The target is a putative Se/S carrier protein-like domain-containing protein from Clostridiaceae.

Target sequence: MEEKYLAVFASYTHTSMLNRKLRDMKVESEIISTPSKISVGCSRSVKFNASDYNTVIQIINQNNLSCRGIFGKVTYKGYITYVFV

Starting binder: SLNAYVSMLRREFERLPDEDLPYFEFLVGQQIYVSEFKFRRLRRQLRRAEAAGDDPARARSLRRQMRQVRRAIRRLRRLLRRIRARKRRVAQ

Predicted starting complex, target first:
């Protein structure tokens, strides 16, 4: 299924900060438009590899980022949805 | 938090059009599946922490997390039952 996760924050400032810190650590990440089916948080989110989940959690905690959730994509019979991980 | 997210899903259900019920049933079902996996992982971590016996704060934190996830699963299962009951009424 999905090897990527999406971190959704209350603000673009926090979105940008996570992305910058991951990039500084040479951890793959990308800012993308938040899927409309995720109805929380900023219109921009950080996409990252699921294997880096613990690193992302550490950055969020160390910098008090207002994370609204980390989501994984699930595809089923033409539906695409997101689950809180 | 997961429980805050469950509260949001319940509010979304209250405003959900009938045509979206199959999609929402799938969403809630998948959320239950993922949450149950998380619960089992936390339980394994707690068993290891208790066996080692050297970090009571970690054990307490794991127990709190497990209680939160268990509560969320119960709430999601209740929501799923409501979705299914509404689907039956719409199908009549």
């Amino acid at each position: 299924m999905e090897e990527k996760y999406l971190a959704v924050f209350a603000s673009y400032t926090h979105t940008s900060m996570l992305n910058r810190k991951l990039r500084d650590m040479k951890v793959e990440s990308e800012i993308i438009s938040t899927p409309s089916k995720i109805s929380v948080g900023c219109s921009r989110s950080v996409k990252f590899n699921a294997s880096d989940y613990n690193t992302v959690i550490q950055i969020i905690n160390q910098n008090n980022l207002s994370c609204r959730g980390i989501f994984g994509k699930v595809t089923y019979k033409g539906y695409i949805t997101y689950v809180f991980v | 938090s997961l429980n805050a997210y469950v509260s949001m899903l319940r509010r979304e259900f209250e405003r959900l059009p009938d045509e979206d019920l199959p999609y929402f049933e799938f969403l809630v079902g998948q959320q239950i599946y993922v949450s149950e996996f998380k619960f089992r992982r936390l339980r394994r971590q707690l068993r290891r922490a208790e066996a080692a016996g050297d970090d009571p704060a970690r054990a307490r934190s794991l127990r709190r997390q497990m209680r939160q996830v268990r509560r969320a699963i119960r709430r999601l299962r209740r929501l799923l039952r409501r979705i299914r009951a509404r689907k039956r009424r719409v199908a009549q």

All structures and binding effects here are predicted by computation, with no experimental measurements.

## Step 1: Position 23

Tyr23, in the binder's second helix, rests against target Tyr79 and Thr81 and hydrogen-bonds to the latter. What happens with histidine in its place?

Prediction: The ranking is essentially unchanged, and the starting binder remains the working design. Histidine touches target Tyr76 and Tyr79 but loses Thr81, so that hydrogen bond seems dispensable.

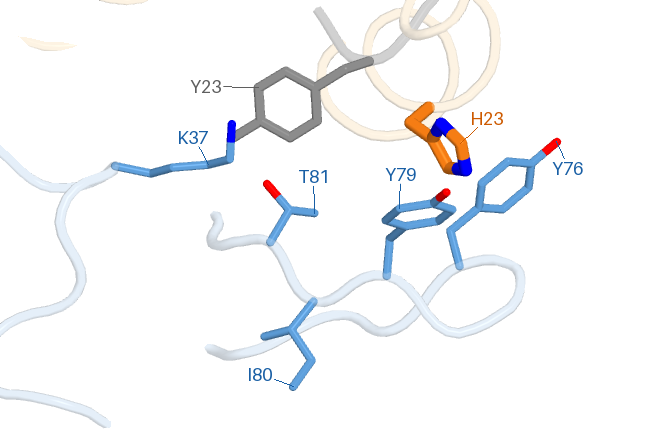
Histidine in place of Tyr23 near target Tyr76, Tyr79 and Thr81, with the old side chain gray, the new one orange and target residues blue. Here and below, any dashes link polar atoms that lie close in one sampled model; the text counts only contacts that most of the models share.

## Step 2: Position 31

Binder Gln31, also in the second helix, contacts target Val83 and Phe84 and hydrogen-bonds to the Phe84 backbone. How does glutamate fare there?

Prediction: It ranks far lower and is dropped. No reliable bound arrangement emerges, perhaps because a charge is costly beside these nonpolar side chains.

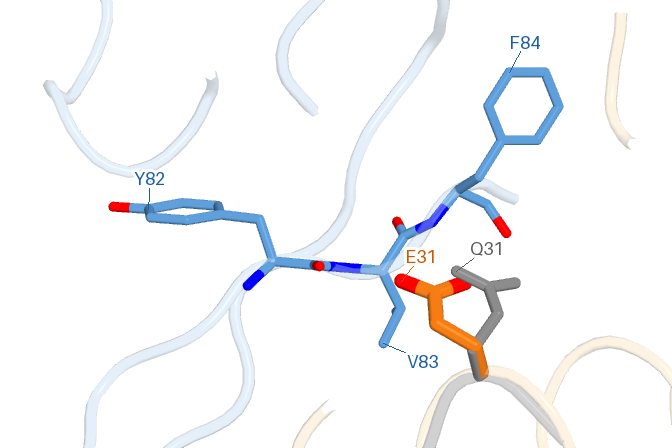
Glutamate in place of Gln31, overlaid on the earlier pose near target Val83 and Phe84.

## Step 3: Position 26

Phe26, in the binder's second helix, lies against target Val74, Thr75 and Tyr76. What does alanine in its place do?

Prediction: The variant ranks higher and becomes the working design. Ala26 touches target Tyr76 and Tyr79. Binder Gln30 gains contact with target Tyr76 and Val83, while binder Tyr23 lets go of Thr81. Removing the ring probably lets the helix settle differently against the target's strands.

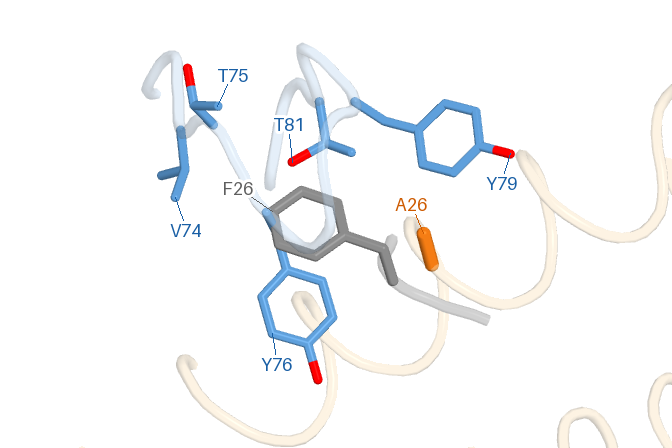
Alanine in place of Phe26, with target Val74, Thr75, Tyr76 and Tyr79.

## Step 4: Positions 22 and 26

In the same helix, binder Pro22 grazes target Tyr79, and Ala26 touches Tyr76 and Tyr79. What follows from aspartate in place of Pro22 and phenylalanine in place of Ala26?

Prediction: The pair ranks much lower, and neither is kept. Asp22 makes no lasting contact, while Phe26 meets target Val74, Tyr76 and Thr81. Binder Tyr23 regains Thr81, and Gln30 loses its recent contacts. The ring appears to undo the previous shift, though aspartate may share the cost.

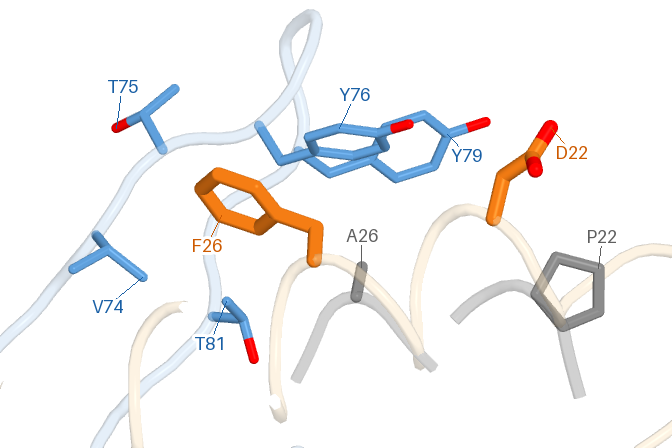
Aspartate in place of Pro22 and phenylalanine in place of Ala26, near target Val74, Tyr76, Tyr79 and Thr81.

## Step 5: Position 5

Tyr5, in the binder's first helix, sits against the rings of target Phe71 and Phe84. How does isoleucine compare?

Prediction: Isoleucine ranks far lower, so tyrosine stays. The binder's placement becomes uncertain, suggesting that a short, branched side chain cannot replace a broad ring here.

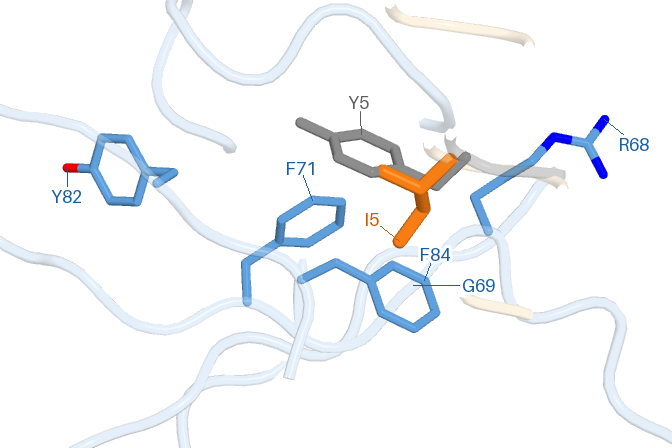
Isoleucine in place of Tyr5, overlaid on the earlier pose near target Phe71 and Phe84.

## Step 6: Position 30

Gln30, in the binder's second helix, touches target Val74, Tyr76 and Val83. What is the effect of alanine in its place?

Prediction: This design ranks higher and is carried forward. Ala30 touches only target Tyr76. A small, helix-friendly residue may suit this largely nonpolar patch better than a long polar one.

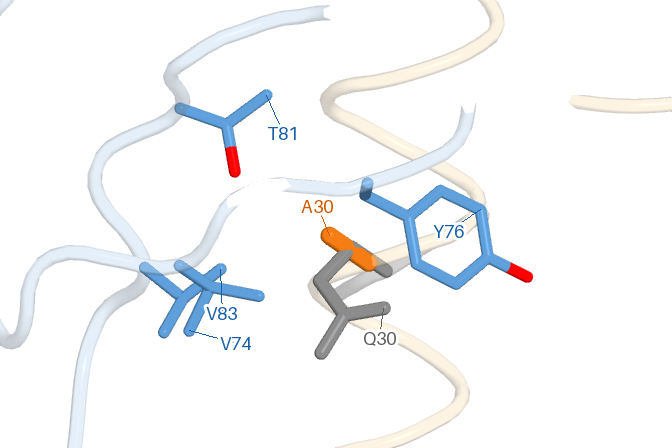
Alanine in place of Gln30, with target Val74, Tyr76 and Val83.

## Step 7: Position 2

Leu2, at the start of the binder's first helix, leans on target Phe84. What about isoleucine in its place?

Prediction: The ranking holds level, and leucine stays. Isoleucine touches the same ring, as might be expected of an equally sized nonpolar residue.

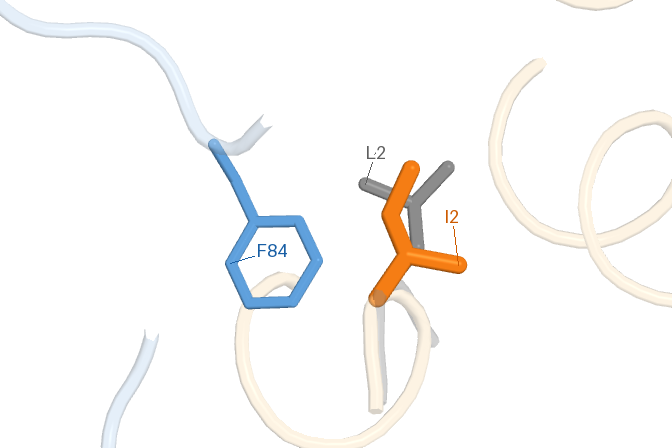
Isoleucine in place of Leu2, beside target Phe84.

## Step 8: Positions 5 and 30

Binder Tyr5 contacts target Phe71 and Phe84, and binder Ala30 contacts target Tyr76. What if methionine replaces both?

Prediction: The result ranks far lower and is set aside. No dependable complex is predicted. The lost ring, the added bulk at position 30, or both could be responsible.

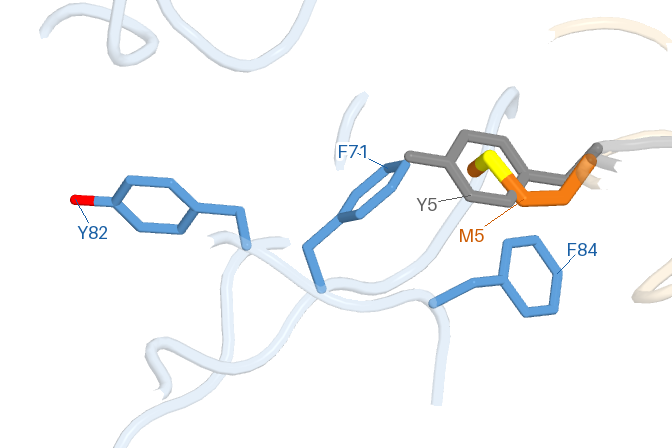
Methionine in place of Tyr5, overlaid on the earlier pose near target Phe71 and Phe84.

## Step 9: Position 31

Binder Gln31 still touches target Val83 and Phe84 and bonds to the latter's backbone. How does glutamate fare now that positions 26 and 30 are alanine?

Prediction: It ranks lower, and glutamine is retained. This time the contacts survive, hydrogen bond included, so they do not explain the drop. An unfavorably placed charge would fit both glutamate results.

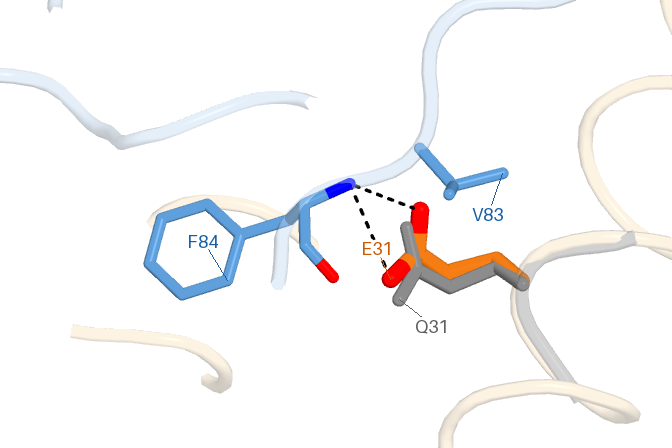
Glutamate in place of Gln31, with target Val83 and Phe84.

## Step 10: Position 2

Binder Leu2 rests on target Phe84. What changes with tyrosine in its place?

Prediction: The ranking hardly moves, leaving the working design as it is. Tyrosine also rests on Phe84, so this position seems tolerant of different shapes.

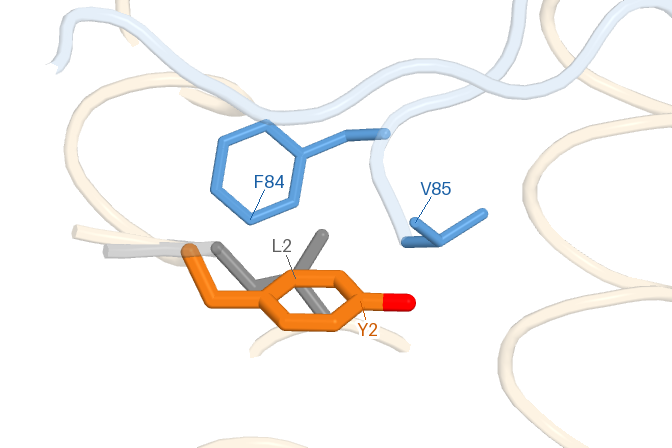
Tyrosine in place of Leu2, near target Phe84 and Val85.

## Step 11: Position 5

Binder Tyr5 meets target Phe71 and Phe84. Where does phenylalanine, the same ring without the hydroxyl, rank?

Prediction: It ranks lower and is not adopted. Both target rings remain in contact. The hydroxyl seems to matter, although the contacts do not show why.

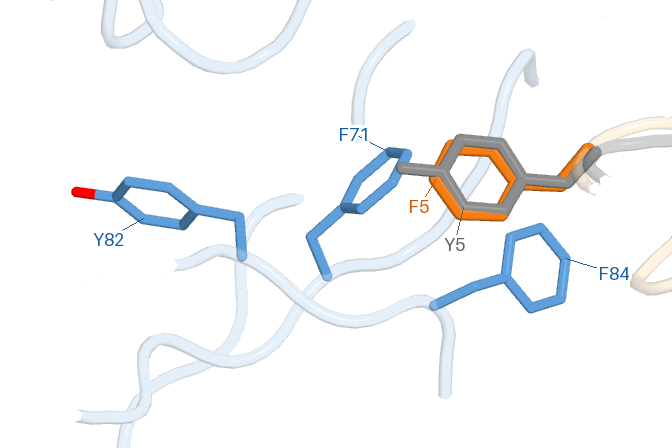
Phenylalanine in place of Tyr5, with target Phe71 and Phe84.

## Step 12: Position 8

Met8, in the binder's first helix, touches Val40 in a target loop. What does tyrosine do there?

Prediction: The two rank about equally, and methionine stays. Tyr8 keeps the Val40 contact and hydrogen-bonds to target Ser39, while binder Glu12 loses its own bond to that serine. The exchange may simply cancel out.

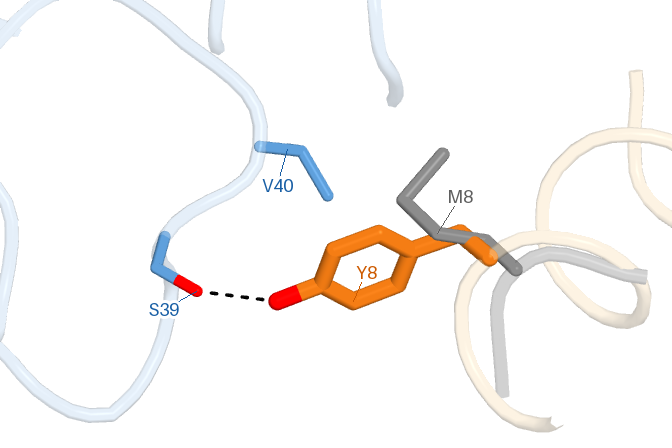
Tyrosine in place of Met8, with target Ser39 and Val40.

## Step 13: Position 30

Binder Ala30 sits against target Tyr76. What comes of isoleucine in its place?

Prediction: The design ranks much lower, so alanine remains. Ile30 touches target Val74 and Val83 instead of Tyr76, and binder Glu12 loses its bond to target Ser39. Since alanine also outranked glutamine, size is probably the difficulty.

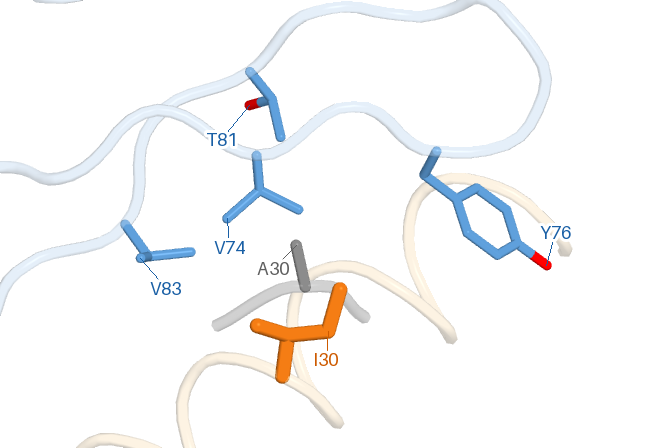
Isoleucine in place of Ala30, with target Val74, Tyr76 and Val83.

## Step 14: Positions 2 and 5

Binder Leu2 and Tyr5 both touch target Phe84, and Tyr5 also reaches Phe71. What happens with tyrosine in place of Leu2 and phenylalanine in place of Tyr5?

Prediction: Together they rank lower and are discarded. Both positions keep their partners, though binder Glu12 no longer bonds to target Ser39. The single substitutions in steps 10 and 11 point to Phe5 as the likely cause.

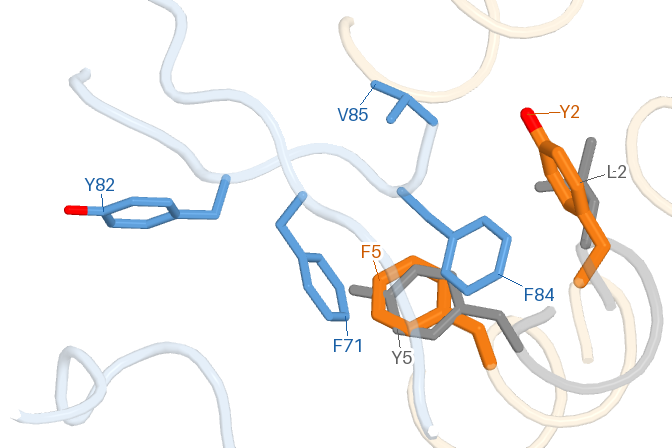
Tyrosine in place of Leu2 and phenylalanine in place of Tyr5, near target Phe71 and Phe84.

## Step 15: Positions 2 and 33

Binder Leu2 touches target Phe84, while Tyr33, in the binder's second helix, only brushes target Tyr76. How does the design fare with isoleucine in place of Leu2 and leucine in place of Tyr33?

Prediction: It ranks higher, and both substitutions enter the working design. Ile2 keeps the Phe84 contact, and Leu33 now packs against target Tyr76. Isoleucine alone made no difference in step 7, so the gain probably comes from leucine fitting against that ring.

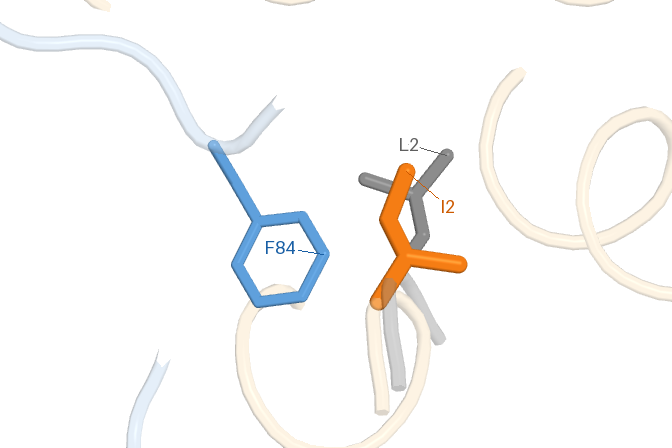
Isoleucine in place of Leu2, beside target Phe84.

## Step 16: Positions 5 and 22

Binder Tyr5 contacts target Phe71 and Phe84, and binder Pro22 skims target Tyr79. What results from leucine in place of Tyr5 and isoleucine in place of Pro22?

Prediction: This variant ranks far lower and is not kept. Leu5 holds Phe84 but loses Phe71. Ile22 packs against Tyr79, and binder Tyr23 gains contact with target Thr81. Losing the ring at position 5 is a plausible cause, but the two effects cannot be separated.

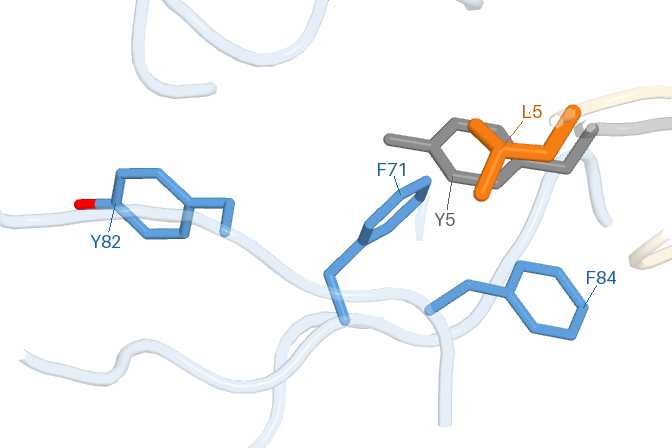
Leucine in place of Tyr5, near target Phe71 and Phe84.

## What the predictions favor

The best design comes from step 15 and carries Ile2, Ala26, Ala30 and Leu33. It ranks far higher than the start, with a confidently predicted interface.

Final binder: SINAYVSMLRREFERLPDEDLPYFEALVGAQILVSEFKFRRLRRQLRRAEAAGDDPARARSLRRQMRQVRRAIRRLRRLLRRIRARKRRVAQ

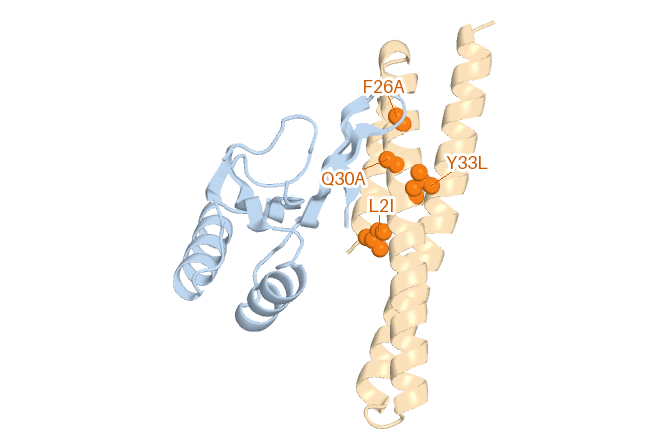
The final complex, with the target pale blue, the binder pale orange and side chains that differ from the start as orange spheres.

The predictions favor tyrosine at binder position 5, against target Phe71 and Phe84, and neutral glutamine at 31, bonded to the Phe84 backbone. Along the binder's second helix, they favor small residues at 26 and 30, facing target Tyr79 and Tyr76, and probably leucine at 33, also against Tyr76.

Binder positions 2, 8 and 23 tolerate the alternatives tried. Binder Leu27 and Val34 supply nonpolar contacts with target Thr81 and Val83, while binder Glu12 and Lys38 hydrogen-bond to target Ser39 and the Val85 backbone, but none of these four is varied.

For predicted binding, the things to avoid are replacing binder Tyr5, even with phenylalanine, putting a negative charge at 31, and adding bulk at 26 or 30.